# Tuning a minibinder against a poppy major latex protein

A proline, set in a loop between a valine and a glutamate, was the most distinctive residue of this binding site. Beside it ran strands that mixed nonpolar and charged side chains. The target was a Bet v I/major latex protein domain-containing protein from Papaver, possibly just one domain of it.

Target sequence: MQRLSEEAVLNIPASKAWSMYRDDKLISKINPDMLSGAEYIKGDGGPGSLRVFKLGPAVHSYVKESTQKIEKVVEGQSVTYEVIGGELKDMYNFYRVTFSFLPVPEKEDEQCIAEWKSEYEPLSATTSPPEKARDAAIGFLKSFEKFGLC

Starting binder, 93 residues: SDLRRFLRQLPDRPLRRFHEQYRRYYAFRRRVRAGGSRDASPAYRRAYNYYKYYSYLFRRRYGGSGYFDEDNEEALEELLRALDEVVEEVRRR

This is the structural model for those sequences.
Amino acid sequence: MQRLSEEAVLNIPASKAWSMYRDDKLISKINPDMLSGAEYIKGDGGPGSLRVFKLGPAVHSYVKESTQKIEKVVEGQSVTYEVIGGELKDMYNFYRVTFSFLPVPEKEDEQCIAEWKSEYEPLSATTSPPEKARDAAIGFLKSFEKFGLC
Amino acid sequence: SDLRRFLRQLPDRPLRRFHEQYRRYYAFRRRVRAGGSRDASPAYRRAYNYYKYYSYLFRRRYGGSGYFDEDNEEALEELLRALDEVVEEVRRR
Repeated sequence: MQRLSEEAVLNIPASKAWSMYRDDKLISKINPDMLSGAEYIKGDGGPGSLRVFKLGPAVHSYVKESTQKIEKVVEGQSVTYEVIGGELKDMYNFYRVTFSFLPVPEKEDEQCIAEWKSEYEPLSATTSPPEKARDAAIGFLKSFEKFGLC
Repeated sequence: SDLRRFLRQLPDRPLRRFHEQYRRYYAFRRRVRAGGSRDASPAYRRAYNYYKYYSYLFRRRYGGSGYFDEDNEEALEELLRALDEVVEEVRRR
């Protein structure tokens, strides 16, 4: 089991970033060049739900869609899912992501720590760590700041 | 080291706050490793948020994150030692 993670501090409160991430109608409007569609094909976002992300043109050379099984939700804080379909399954036998939004201490009304964390098992010994997924996820999380400040 | 240089450059109040919170986080981690509850108490969550925030600040300034690896017991212990040392160093002035 291998891991790759990165954080960014956003100039919006954690509660706002969380509500944006969890809003199925909004999340595909934040930055359509990176994420152009989001839909639950089973469930409504709790554990056991199936969600499809349609990635935007900015990431199409890497991944066009991701089918995800929601494993865990810590309300107001994090979502964990396993990728069960899409191009990432051509690279990884196992791929799990946790998105988290944590208050910045003593600045809880102003800022949050947004984290993308992956746990993965490469399909072969030559498969790279998911650095392109990391960069896309962090860029997308930074888009929350610009959209949320409007 | 980059870690101790980073800590010495913090203002006294942020440094003391981080030290206090990190000792709490470290104690919770030890209790969990010994088979204790993974308690999601507000105190644990606040301590964890301090750890993540300073992890972010360190990485932004110095790159790499070997000192802020929550899955590495040696890294957690080294961070505790560095905080104890720098806080004591500041108190002696």

Every structure and binding outcome here was computed, not measured.

The binder initially engaged mainly through its third helix. Its Y48 rested on target L102, N49 and Y50 on P105, Y53 on V9, V104 and P105, and Y56 on E7, A8 and V9. Binder K52 formed salt bridges with target E7 and E115, and R59 with E7.

Each variant was built from the best design so far, called the reference, and compared with it. All substitutions were in the binder.

## R45->Q + K52->P + R59->T

With R45->Q + K52->P + R59->T in place, the binder was predicted to fall far below the reference. No reliable complex emerged. The side chains that paired with target E7 and E115 were gone, and proline, lacking a backbone NH, may also have disrupted the helix.

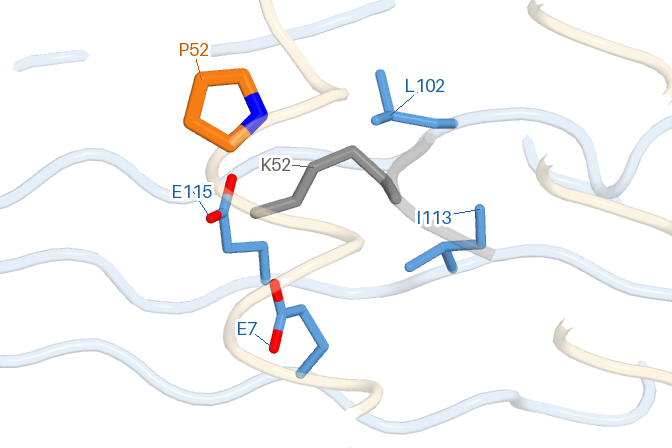
K52->P, overlaid on the reference pose near target E7, L102, I113 and E115, with the old side chain gray, the new one orange and target residues blue. Dashes in these pictures mark polar contacts in a single prediction; some don't hold up in repeat predictions, and the text doesn't count them.

## N49->F + Y56->N

The model said N49->F + Y56->N greatly weakened the interface. The binder's placement became uncertain. Phenylalanine may have been too bulky beside target P105, while asparagine could hardly replace a ring lying across E7, A8 and V9.

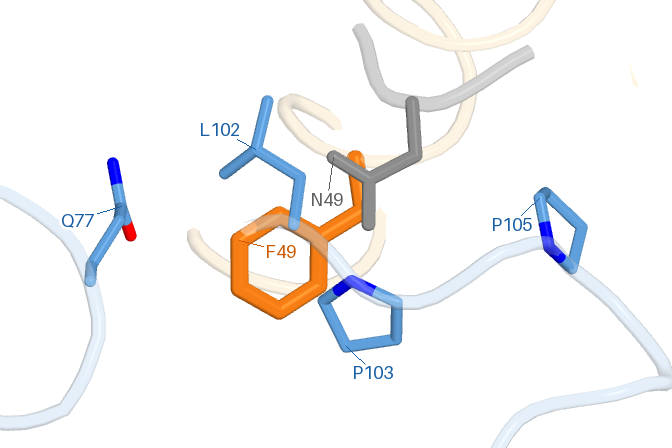
N49->F near target L102, P103 and P105.

## R45->Y + N49->M

R45->Y + N49->M made the predicted interaction much weaker. No dependable pose was found. Binder R45 had only grazed target Q77, so crowding by the new side chains seemed likelier than the loss of a key contact.

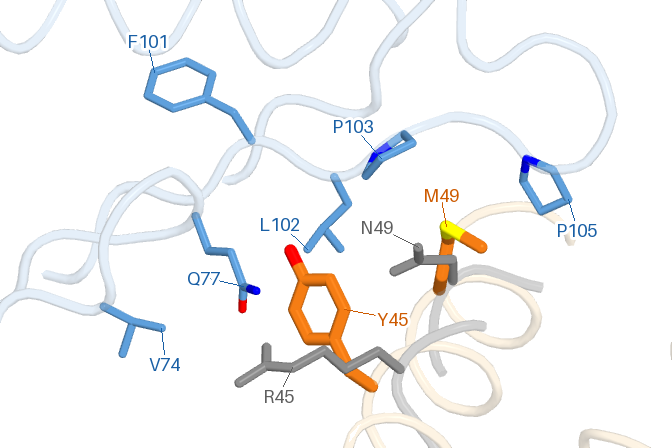
R45->Y + N49->M near target Q77, L102 and P105.

## Y22->F + N49->S + K52->R

Carrying Y22->F + N49->S + K52->R, the binder was expected to track the reference closely. Arginine preserved lysine's salt bridges with target E7 and E115 and its packing on L102. Serine only brushed the P105 region, and binder position 22 stayed off the interface.

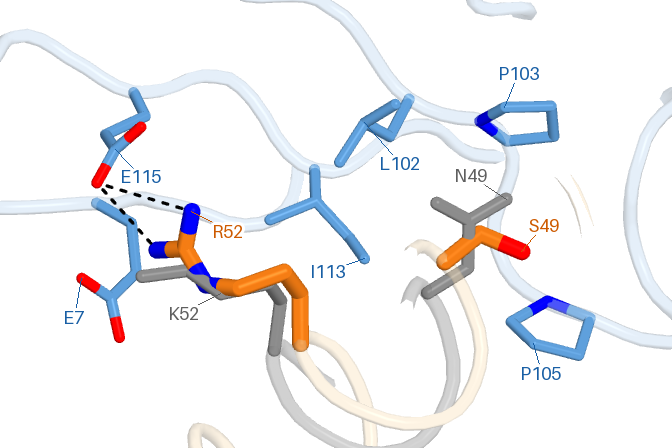
N49->S + K52->R near target E7, L102, P105 and E115.

## Y53->E + Y56->H

Y53->E + Y56->H rendered the binder far less potent in the prediction. It had no trustworthy pose. Glutamate put a charge where a ring had covered nonpolar target V9, V104 and P105, a probable mismatch, and histidine offered a smaller, more polar surface to the strand.

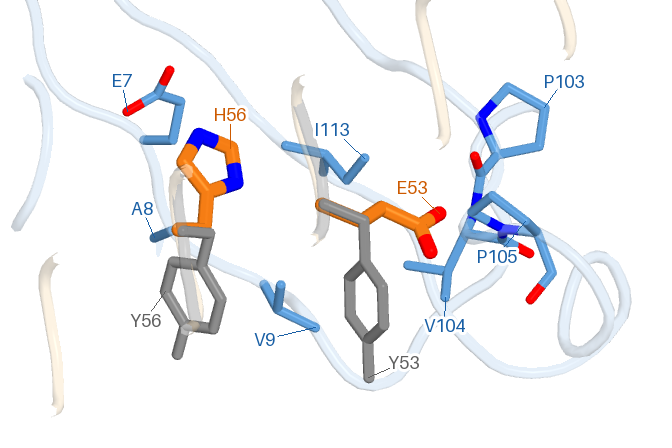
Y53->E + Y56->H, overlaid on the reference pose near target E7, V9, V104 and P105.

## R45->Q + R46->E

With R45->Q + R46->E, the modelled binder matched the reference. Glutamine skimmed target Q77 as arginine had. The charge reversal at position 46 removed a salt bridge with target E108, while binder R13 gained one with E106, perhaps compensating.

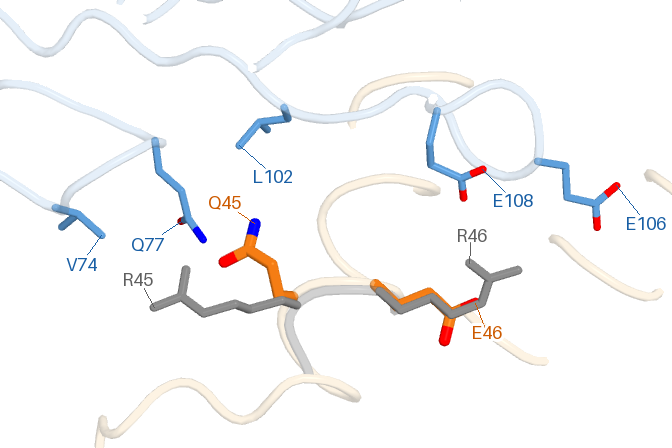
R45->Q + R46->E near target Q77, E106 and E108.

## Y48->L + Y50->E + R59->T

According to the model, Y48->L + Y50->E + R59->T severely weakened the interface. The pose became unreliable. Binder Y50 had covered target P105 and hydrogen-bonded to E106, which glutamate might instead repel. Threonine could not keep the E7 salt bridge, and leucine changed the shape facing L102.

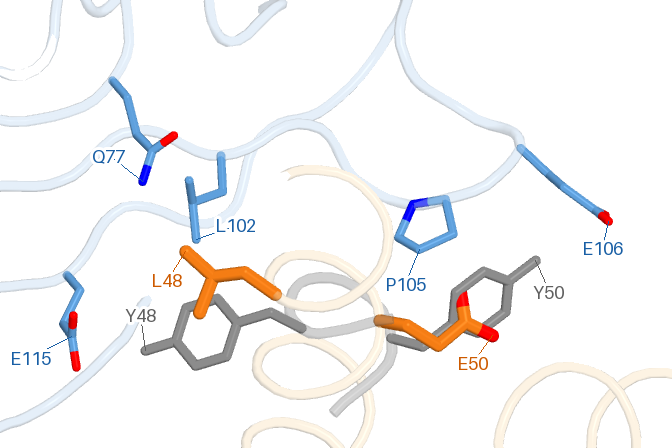
Y48->L + Y50->E near target L102, P105 and E106.

## R46->H + S55->N + Y56->D

Relative to the reference, R46->H + S55->N + Y56->D made the computed interaction far weaker. The complex could not be placed with confidence. Binder R46 had already proved replaceable and S55 made little contact, so suspicion fell on aspartate, which removed a ring and put negative charge near target E7.

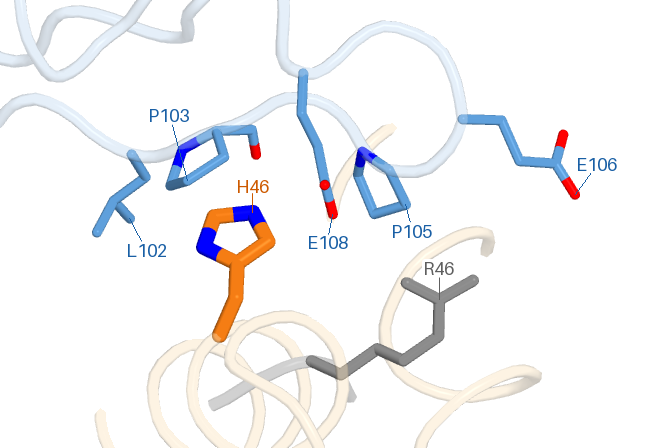
R46->H near target P105, E106 and E108.

## R13->L + R46->E

With R13->L + R46->E included, the binder was expected to keep pace with the reference. The salt bridge to target E108 vanished again, as did binder N49's packing on P105. Leucine at position 13 could form no replacement bridge, suggesting that the E108 pairing was simply dispensable.

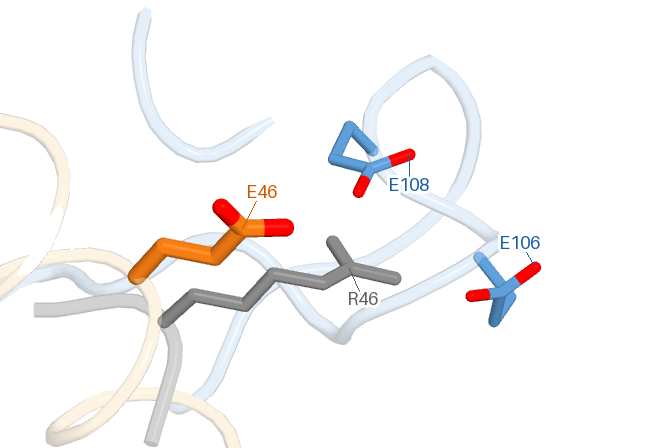
R46->E near target E106 and E108.

## R13->S + Y50->W + Y53->A

R13->S + Y50->W + Y53->A left the binder much less potent by prediction. No convincing pose remained. Alanine removed the ring covering target V9, V104 and P105, and tryptophan lacked the hydroxyl Y50 had offered near E106. Binder R13, without a steady contact in the reference, was a less likely cause.

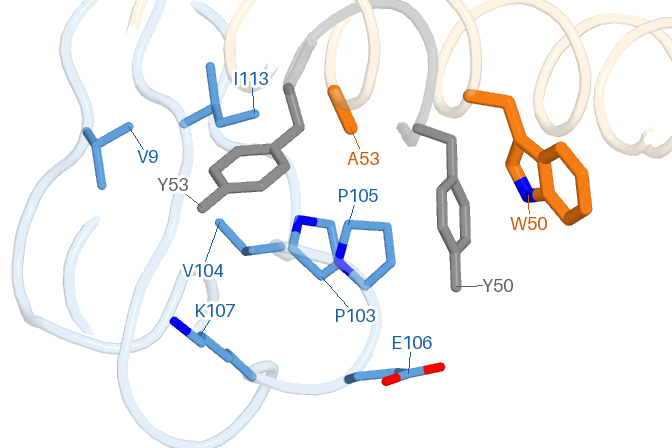
Y50->W + Y53->A near target V9, V104, P105 and E106.

## G36->A + N49->S + K52->L

With G36->A + N49->S + K52->L in place, the binder was predicted to outperform the reference, and all three substitutions were carried forward. Leucine gave up lysine's salt bridges and packed against target I113 and E115, while serine rested on L102 and P105. Binder Y48 shifted from target L102 to E115 and hydrogen-bonded to K117, and R59 reached the E7 backbone.

Since S49 had earlier appeared in a neutral variant and A36 made no steady contact, nonpolar packing by leucine was a plausible contributor, though it was not tested alone.

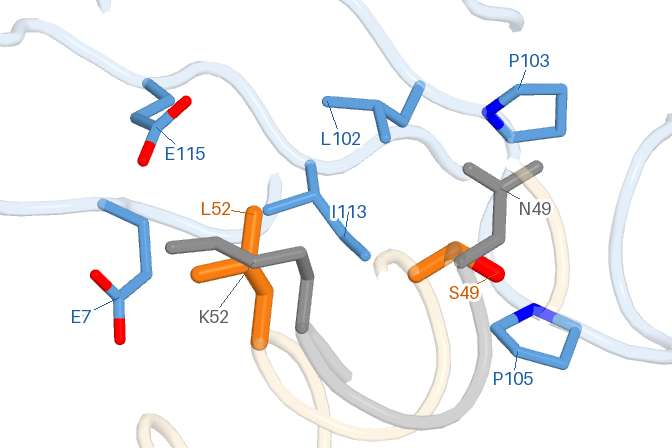
N49->S + K52->L near target L102, P105, I113 and E115.

## Y48->W + L52->A + R59->Q

The model said Y48->W + L52->A + R59->Q sharply weakened the interface. It settled on no reliable arrangement. Tryptophan probably could not reproduce tyrosine's hydrogen bonds to target E115 and K117, alanine offered little to I113, and glutamine lacked the charge to pair with E7.

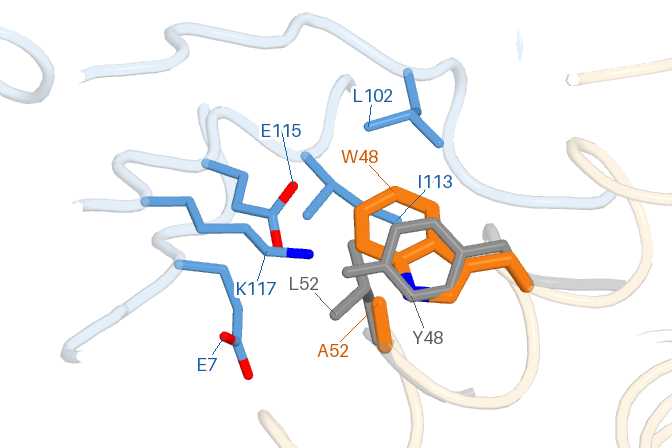
Y48->W + L52->A, overlaid on the reference pose near target I113, E115 and K117.

## E70->R + D71->N

E70->R + D71->N made the predicted interaction neither stronger nor weaker, and was not kept. In this binder loop, glutamate had paired with target K117 while sitting near like-charged E115. Arginine instead bridged to E7 and E115 and hydrogen-bonded to S5, and N71 packed on R3. Lost bonds from binder R46 to target E108 and from Y48 to K117 may have offset those gains.

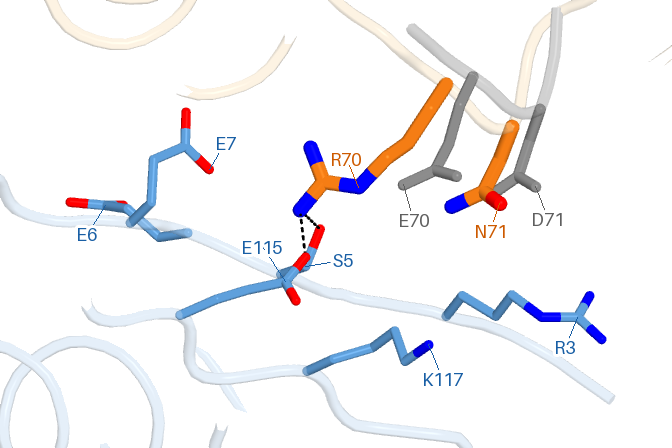
E70->R + D71->N near target R3, S5, E7, E115 and K117.

## D39->E + Y48->R

Given D39->E + Y48->R, the binder was expected to outbind the reference, and both substitutions were retained. Arginine replaced tyrosine's hydrogen bonds with a salt bridge to target E115, despite lying near positive K117. Binder L52 moved from target E115 onto L102, while keeping I113. Charge now met charge and leucine met nonpolar neighbours, a plausible explanation, although a role for the noncontacting E39 could not be excluded.

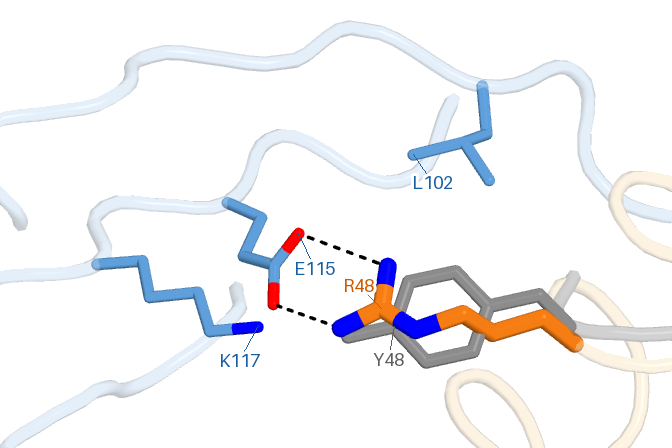
Y48->R near target L102, E115 and K117.

## F28->L + R48->Y + L52->K

F28->L + R48->Y + L52->K left predicted potency about equal, so the reference stood. Tyrosine returned to target L102, and lysine bridged to E7 and E115 while packing on L102 and I113. Binder L28 had no steady contact. Lysine may have taken over arginine's job at E115, but the contacts did not fully explain why the starting pair now fared so well.

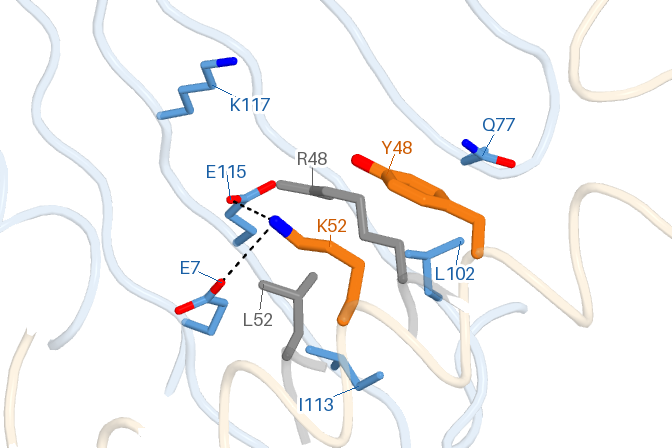
R48->Y + L52->K near target E7, L102, I113 and E115.

## R48->Y + S55->A

With R48->Y + S55->A, the binder was predicted to underperform the reference. Tyrosine hydrogen-bonded to target E115 and K117, but no lysine at position 52 replaced the lost salt bridge. Alanine dropped serine's hydrogen bond to E7, and binder L52 slipped off target L102. Either substitution could have contributed.

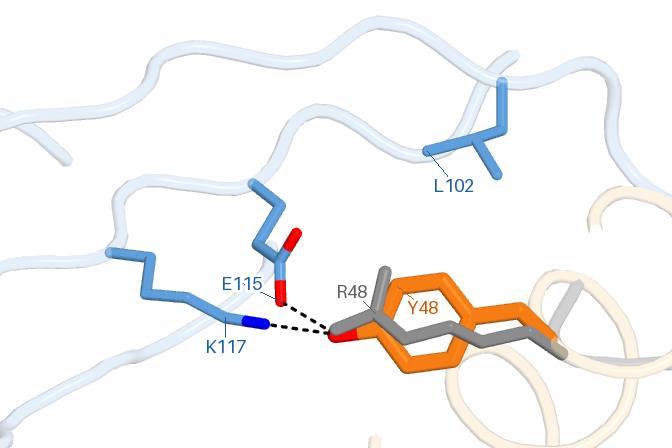
R48->Y near target L102, E115 and K117.

## What the predictions favored

The best design combined G36->A + D39->E + Y48->R + N49->S + K52->L. It had a confidently modelled interface and was predicted to bind far better than the start.

Final sequence: SDLRRFLRQLPDRPLRRFHEQYRRYYAFRRRVRAGASREASPAYRRARSYYLYYSYLFRRRYGGSGYFDEDNEEALEELLRALDEVVEEVRRR

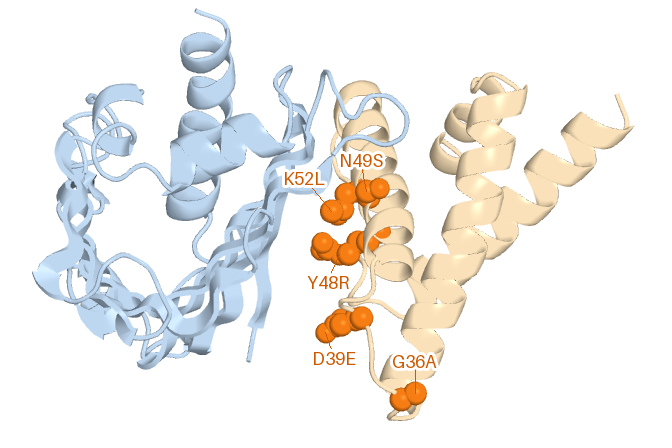
The final complex, with the target pale blue, the binder pale orange and side chains that differ from the start as orange spheres.

The predictions favored a helix presenting aromatic rings to the target's nonpolar surface: binder Y50 on P105, Y53 on V9 and V104, and Y56 along E7 to V9. Every variant that altered one of these tyrosines fared far worse, though always alongside other substitutions.

The target's acidic residues appeared to want positive partners. Binder R59 served E7, with help from the S55 hydroxyl. Target E115 was served well either by R48, with L52 packed on L102 and I113, or by K52 alongside Y48. Binder position 49 did well with a small serine, while positions 13, 46, 70 and 71 tolerated change.

The predictions argued against bulky residues at binder position 49, proline or alanine at 52, leucine or tryptophan at 48, losing the charge at 59, and acidic replacements for the tyrosines facing the target.